An acyl carrier protein from Streptomycetaceae poses an awkward problem in recognition. At the site considered here, helices and loops display glutamates, glutamines and threonines, with hydrophobic side chains scattered among them. A binder covering such a surface must compensate the polar groups for the water they lose.

Target sequence: MEDVYTRLVELLTSTFGLDADSISPTSTLSALELDSLALVELSVAAQEEFEVSIEDNEMEPESTVGQAAEIISQKMVTVR

Starting antibody Fv: VH: QVQLQQPGTELVNPGASLKMSCKTSGYDFTKYLIHWVKQTPGQGLEWIGAIYPGNGGTSYSQKFKGKATLTTDTSSSTAYMQLSSLTSEDSAVYYCARLFFFEGVYWGQGTSVTVSS VL: QIVLTQSPSSLAVSVGEKVTLSCKSSQSLLLSSSTDSALAWYQQKSGRSPKLLLHWASIRASGVPDRFTGSGSGTDFTLTISSVKAEDLAVYYCQQYYVSPLTFGGGTKLEIK

Predicted structure:
């Protein structure tokens, strides 16, 4: 969780100029003022950063940053 | 109405293998990890590992590598854990759980495994 | 791996009393750039599976009464039951999900006098 959450916050700050101190696991994407185009851009960036596929309904305005990190973390489980 | 259903009790001989099921319903089985947890009076709750049914990926606690094997059958929405080379130390209650905190946490009822002496 | 130490191991209280349960982590559970910690609390009644009470140290799960509150950050965490009811008889576990492997505390058994 920690590594994924930290990297997701870095994407939000680097891609959208958000202040990292204003982001928490309970922040909704809409509360961070990300519109529908920004959510598509975030989805693309996250799929590239984490090498996972993200479906249309997995990053919505009502999603929290913590929820998004949980979704990504689940998809990064690999066979060792 | 999310449910994880496990068999209640298993009595097995030392040295045998046991494959136990965790049948899920009420949600998209492929979208969430299934975690497996061992509970004993002496060691409490121990995380065994997890499987992501969407891609079959697994992660294991080092203690349980070689002891536990996690698999899924997406057509029946069922997760499985196989325990090998059973000893009395494997006698425990084993839970499957969906631990996704923002969308709900659900535990199976647990399978009580007794390895006879 | 992260060790979670719970105290006390057991206690007995009367209905209506305030209860404070401790969970201490061997290393910080604090997320980078956040004040939130990756810690959950569970209630387990005899013969039953665990039930989530709190996540992110202080966020109450759906349907959990507001007499259950969580506090603390980093390494020191507290579960408080403001006015104990008879139905609160259980063992209480903390769990970290900061890093793999996931680990649980040893539990605190709460008994009602």

All structures and binding effects described here were inferred by computation, not observed. Numbering is sequential along each chain. Antibody residues are marked heavy or light, and unmarked residues belong to the target. The starting Fv served as the first working design, the standard against which each candidate was judged.

The first candidate, heavy F100Y, added a hydroxyl to a CDR-H3 ring lying against Q67, E70, I71 and Q74. The antibody ended up binding far worse in the prediction. No reliable pose emerged, but a snugly enclosed ring may have had neither room nor a partner for a hydroxyl.

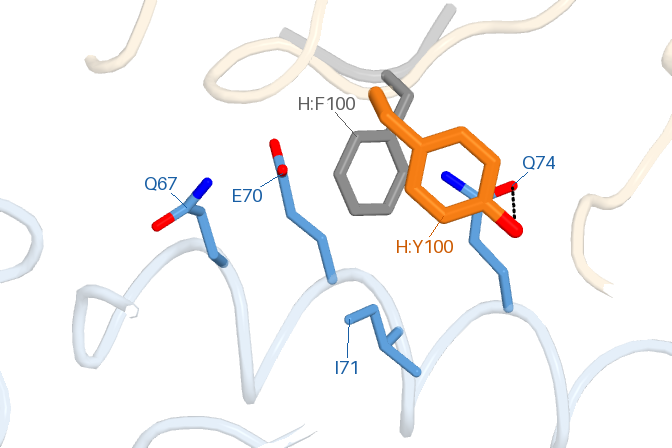
Heavy F100Y, with the old side chain gray, the new one orange, and target Q67, E70, I71 and Q74 blue. Each close-up shows one of several predicted models, with close polar atoms joined by dashes; the text goes by what most predictions agree on, which may be fewer bonds.

Heavy L33F enlarged a CDR-H1 leucine that touched Q74 and V77 and hydrogen-bonded to Q74 through its backbone. The predicted outcome, relative to the working design, was a large loss. The complex could not be placed with confidence; perhaps the rigid ring crowded the target.

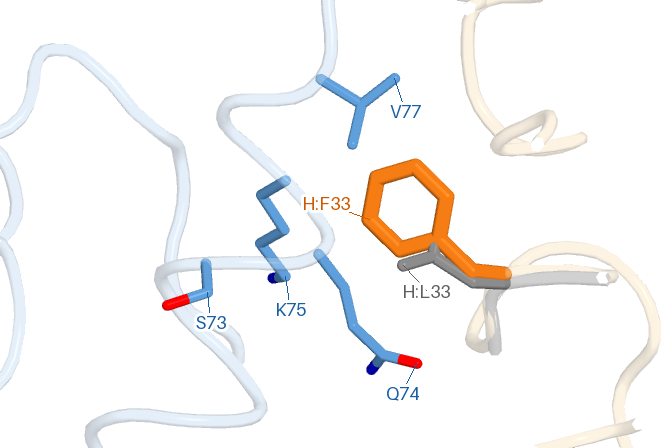
Heavy L33F, laid onto the earlier pose, with target S73, Q74, K75 and V77.

Light Y98N removed a CDR-L3 ring resting on E2, at a position whose backbone also bonded to the E2 backbone. For this variant, computed affinity held about steady, and the mutation was not kept. The ring contact vanished while the hydrogen bond survived, suggesting that the ring contributed little.

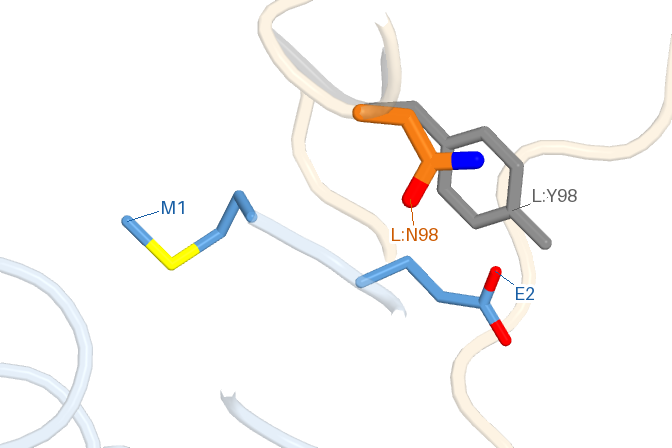
Light Y98N with target M1 and E2.

Heavy N55W/G57S/F100N altered CDR-H2 residues that grazed K75 and V77 (heavy N55) and V77, T78 and V79 (heavy G57), along with the ring spanning Q67, E70, I71 and Q74. When these mutations were introduced, predicted binding declined sharply, leaving no dependable pose. Lost aromatic packing was a plausible cause, although added bulk in CDR-H2 could have contributed.

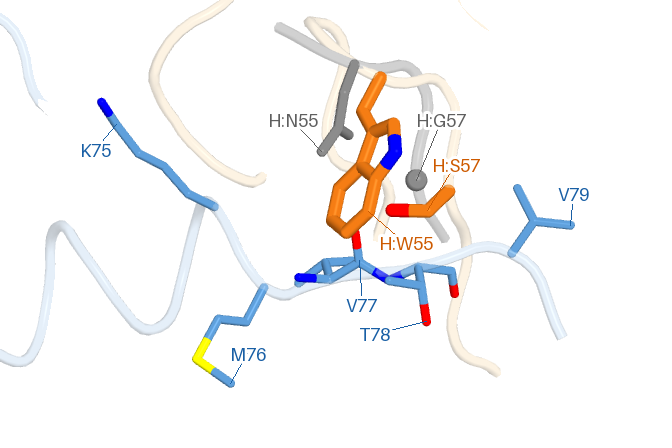
Heavy N55W/G57S, laid onto the earlier pose, with target K75 through V79.

Heavy F102V shrank a CDR-H3 residue that covered P25, T26, G66 and Q67 and bonded to E70 through its backbone. The computed verdict was a large loss. The geometry was uncertain, but valine was probably too short to bridge the target's loop and helix.

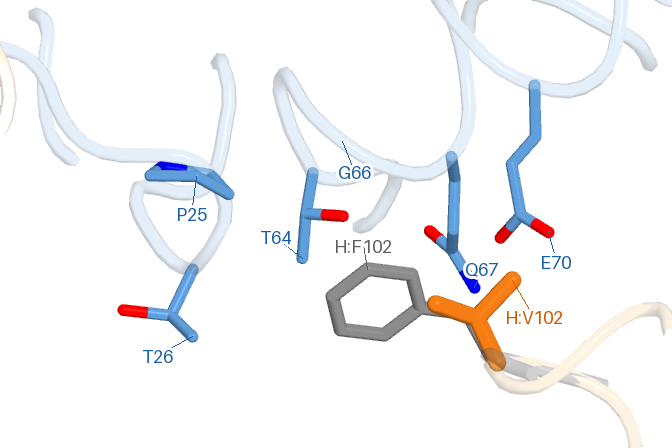
Heavy F102V with target P25, T26, G66, Q67 and E70.

Heavy L33Y put a phenol in place of the leucine beside Q74 and V77. Modelled binding ended up far worse, with no trustworthy pose. Tyrosine thus fared like phenylalanine, pointing to ring bulk as the shared difficulty.

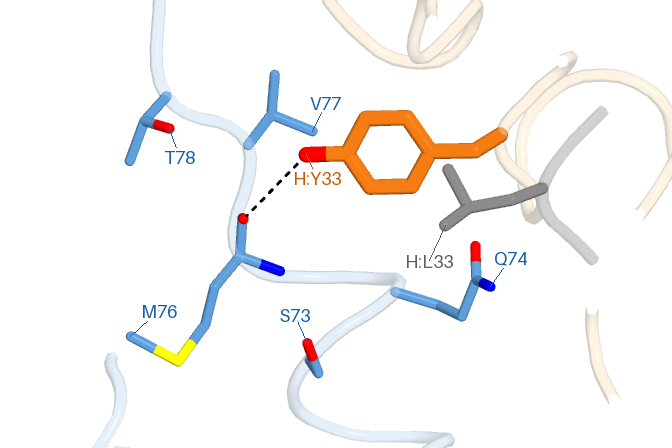
Heavy L33Y with target S73, Q74, V77 and T78.

Heavy F101I/F102Y came with light A38S. Heavy F101 lay against E70, heavy F102 spanned P25, T26, G66 and Q67, and both backbones bonded to E70; light A38 in CDR-L1 had no lasting contact. The predicted outcome was a large loss. Without a credible pose, disruption of the CDR-H3 fit was only a likely explanation, and no single mutation could be blamed.

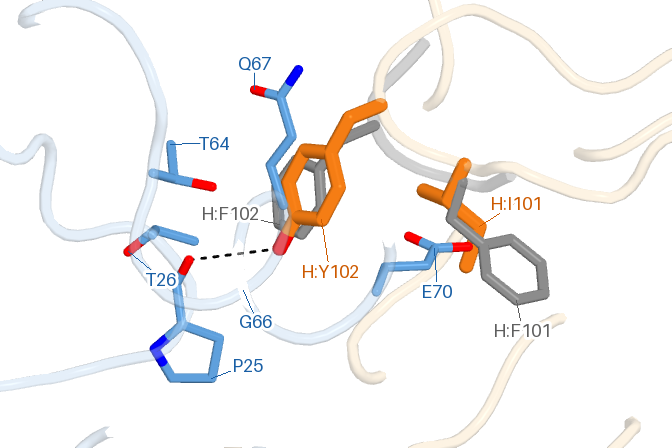
Heavy F101I/F102Y with target P25, T26, G66, Q67 and E70.

Heavy Y52G/F102Y with light W56I changed that bridging phenylalanine, a CDR-H2 tyrosine against Q74 and K75, and a CDR-L2 tryptophan against M1 and P25. Computed affinity fell steeply, and the binding mode was unresolved. Removing broad aromatic faces from both chains probably cost packing, though the added hydroxyl may also have hurt.

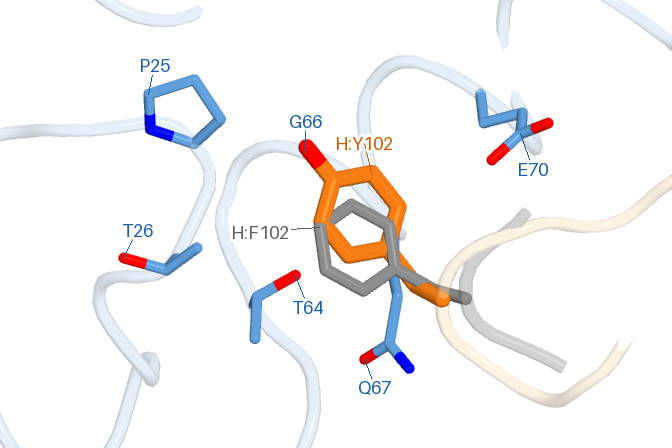
Heavy F102Y with target P25, T26, G66, Q67 and E70.

Light L31V shortened a CDR-L1 leucine touching E2 and Y5. With it in place, predicted binding stayed about level, and the working design was unchanged. Valine kept Y5 but lost E2, while light S32 shifted from T6 to Y5, so this edge seemed able to rearrange at little cost.

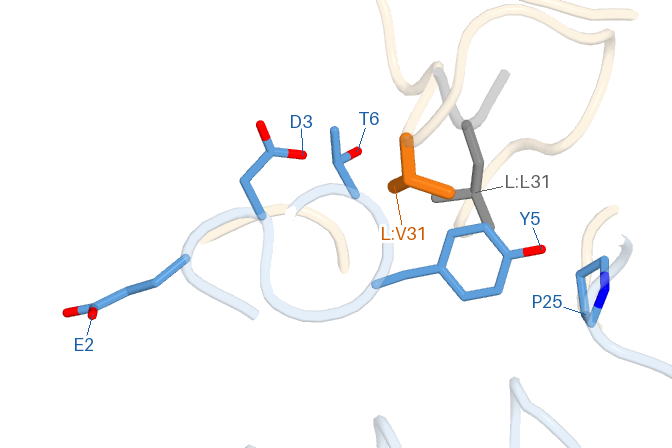
Light L31V with target E2, D3, Y5, T6 and P25.

Heavy L33Q/T58N placed amides at the leucine against Q74 and V77 and at a CDR-H2 threonine that skimmed V77, T78 and V79. The prediction was a gain, and this became the working design. Heavy Q33 retained the backbone bond to Q74 and used its side chain to bond to that residue's main chain, while heavy N58 paired backbone to backbone with T78. Satisfying exposed peptide groups probably helped, although the mutations' shares could not be separated.

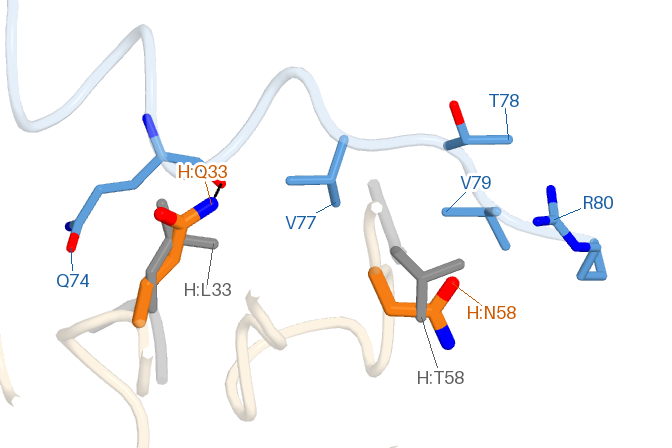
Heavy L33Q/T58N with target Q74, V77, T78, V79 and R80.

Light L30Q/L31D/D36E remodelled CDR-L1, where light L30 had no persistent contact, light L31 touched E2 and Y5, and light D36 touched P25. The antibody was predicted to bind better, and all three mutations were carried forward. Light D31 hydrogen-bonded to T6, and light E36 and light W56 both reached Y5. Light Q30 stayed unengaged, and light Y98 lost its backbone bond to E2. A carboxylate paired with the threonine hydroxyl, together with fuller packing around Y5, may have outweighed that loss.

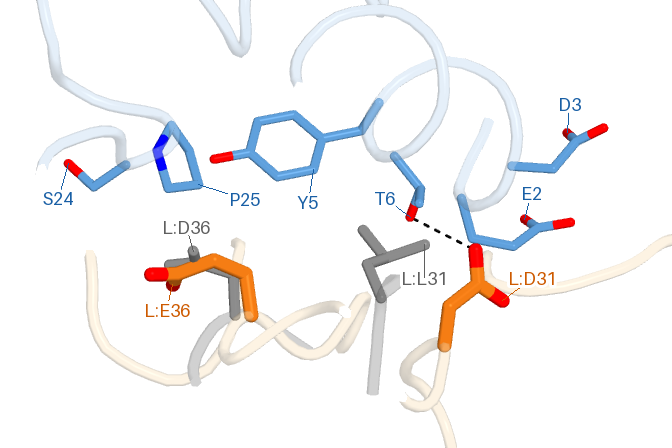
Light L31D/D36E, with the old binder laid onto the new pose, near target E2, Y5, T6 and P25.

Heavy Q33N with light W56V shortened the glutamine bonded to Q74 and removed the indole covering M1, Y5 and P25. Against the updated working design, the computed outcome was a loss. Heavy N33 kept the Q74 bonds and also bonded to T78, but light V56 made no stable contact. Among other shifts, heavy Y52 slid from Q74 and K75 to T78, and heavy F100 left Q67. The missing indole was a reasonable suspect, though the shorter amide might have displaced the interface.

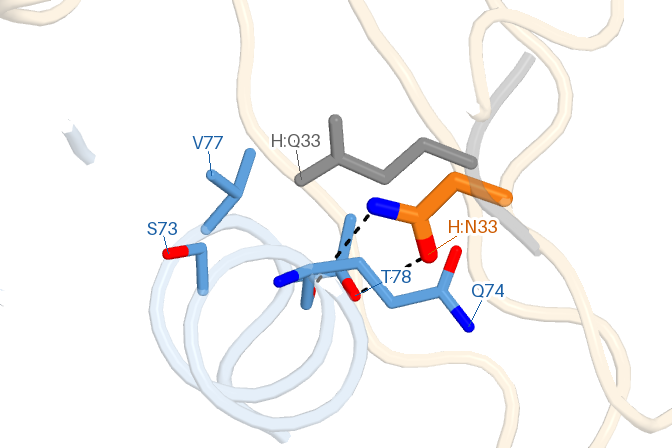
Heavy Q33N with target S73, Q74, V77 and T78.

Heavy N55I with light Y98H replaced an asparagine by then resting on V79 and the tyrosine against E2. Predicted affinity declined. Heavy I55 only brushed K75 and V77, light H98 scarcely reached E2, and heavy Q33 lost its bond to the Q74 main chain. Since light Y98N had been tolerated earlier, the branched isoleucine seemed the likelier cause.

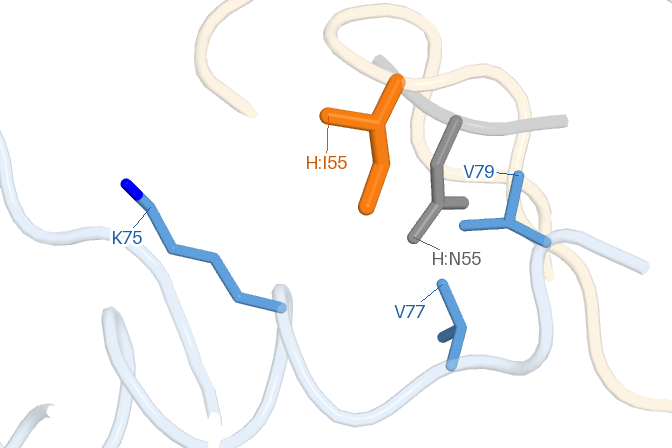
Heavy N55I with target K75, V77 and V79.

Heavy Q33L with light Q30L/D31L restored the original leucines in place of the amide bonded to Q74, an unengaged glutamine and the carboxylate bonded to T6. When they returned, modelled binding declined. Contacts of the starting design reappeared, including the light Y98 backbone bond, but the side-chain bonds to Q74 and T6 disappeared, and light E36 and light W56 left Y5. Hydrophobic contact apparently did not replace the polar pairing.

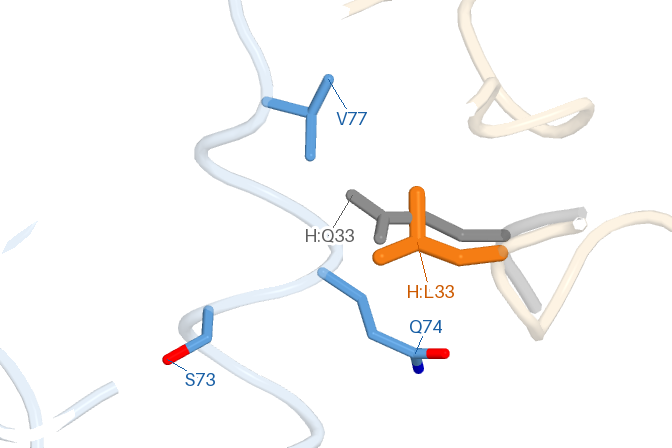
Heavy Q33L with target S73, Q74 and V77.

Light V99E introduced a charge at a CDR-L3 position with no regular target contact. The computed call was essentially no change, and the mutation was set aside. Glutamate also found no partner, presumably remaining in water.

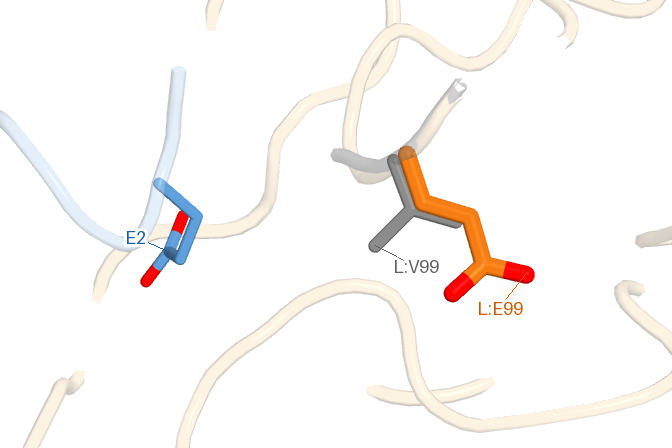
Light V99E with target E2.

Heavy N55V with light W56M exchanged the asparagine against V79 and the tryptophan over M1, Y5 and P25. The antibody ended up with far weaker predicted binding and no convincing pose. Flexible methionine may have been a poor substitute for a flat indole, and valine may have disturbed CDR-H2; either could have been responsible.

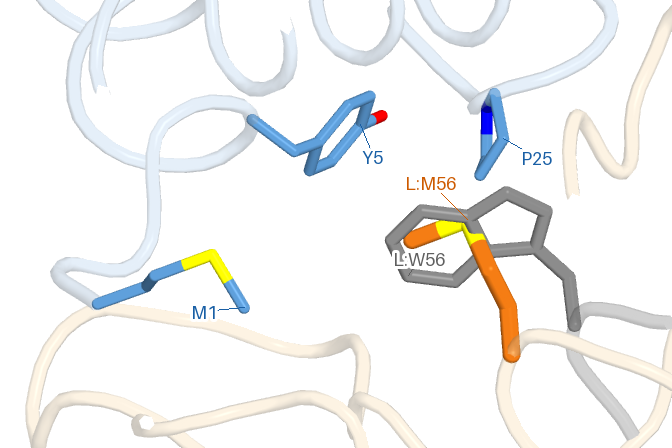
Light W56M with target M1, Y5 and P25.

Heavy L99V trimmed a CDR-H3 leucine that made only glancing contact with E70. The predicted outcome was a gain, and the mutation joined the working design. The backbone of heavy V99 now hydrogen-bonded to Q74. Because the side chain gained no contact, the benefit was probably indirect, with the β-branched residue favoring a suitable loop conformation.

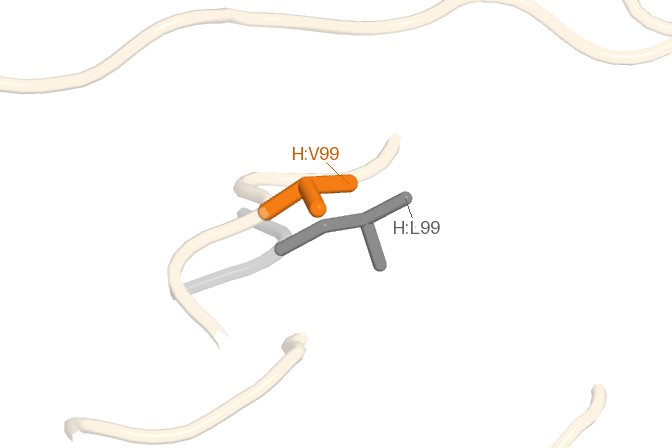
Heavy L99V, with no target residue near enough to be drawn.

Heavy Q33L with light Y98F replaced the glutamine engaging Q74 and V77 and removed the hydroxyl from the ring against E2. Computed affinity declined. Both positions kept their packing, but the side-chain bond to the Q74 main chain was lost, as was the heavy V99 bond, although the heavy K31 backbone gained a bond to Q74. Weaker polar recognition there was the likeliest reason, though the leucine was not tested alone.

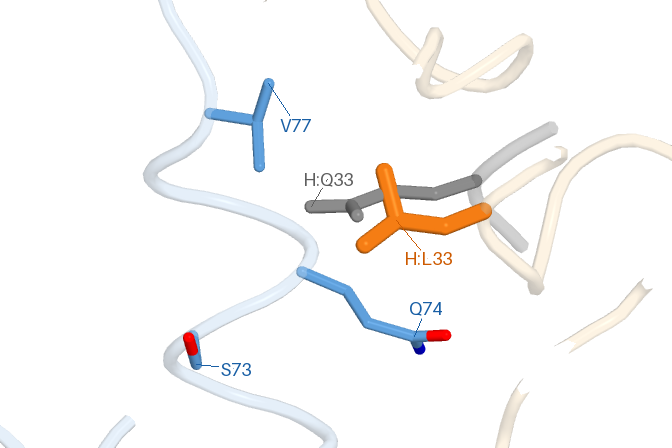
Heavy Q33L with target S73, Q74 and V77.

The best design overall carried heavy L33Q/T58N/L99V and light L30Q/L31D/D36E. It was predicted to bind far better than the starting Fv, with moderate confidence in its modelled interface.

Final sequences: VH: QVQLQQPGTELVNPGASLKMSCKTSGYDFTKYQIHWVKQTPGQGLEWIGAIYPGNGGNSYSQKFKGKATLTTDTSSSTAYMQLSSLTSEDSAVYYCARVFFFEGVYWGQGTSVTVSS VL: QIVLTQSPSSLAVSVGEKVTLSCKSSQSLQDSSSTESALAWYQQKSGRSPKLLLHWASIRASGVPDRFTGSGSGTDFTLTISSVKAEDLAVYYCQQYYVSPLTFGGGTKLEIK

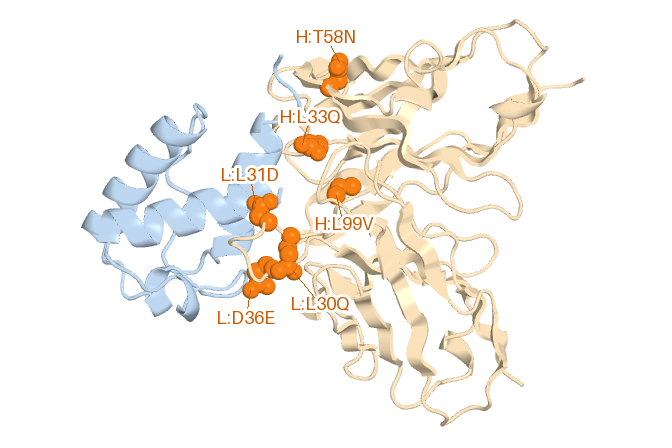
The final complex, with the target pale blue, the binder pale orange, and side chains that differ from the start as orange spheres.

The predictions favored an aromatic core with polar residues around it. Heavy F100 and heavy F102 were best left as phenylalanines, the former against the helix from Q67 to Q74 and the latter bridging to P25, while the backbones of heavy F101 and heavy F102 held E70. Heavy Y52 and light W56 supplied flanking rings. Heavy K31 paired with E55 and heavy E103 with Q67, though neither was varied.

Around this core, the favored combination had glutamine at heavy 33 and valine at heavy 99 to engage Q74, asparagines at heavy 55 and 58 beside the target's C-terminal stretch, aspartate at light 31 for T6, and glutamate at light 36 for Y5 and P25. Of these, only the valine was assessed alone. Light 98 and 99 each tolerated a polar replacement. The predictions argued against rings at heavy 33, a hydroxyl on heavy F100 and shrinking heavy F102, and, less directly, against replacing light W56 or putting a hydrophobic side chain at heavy 55.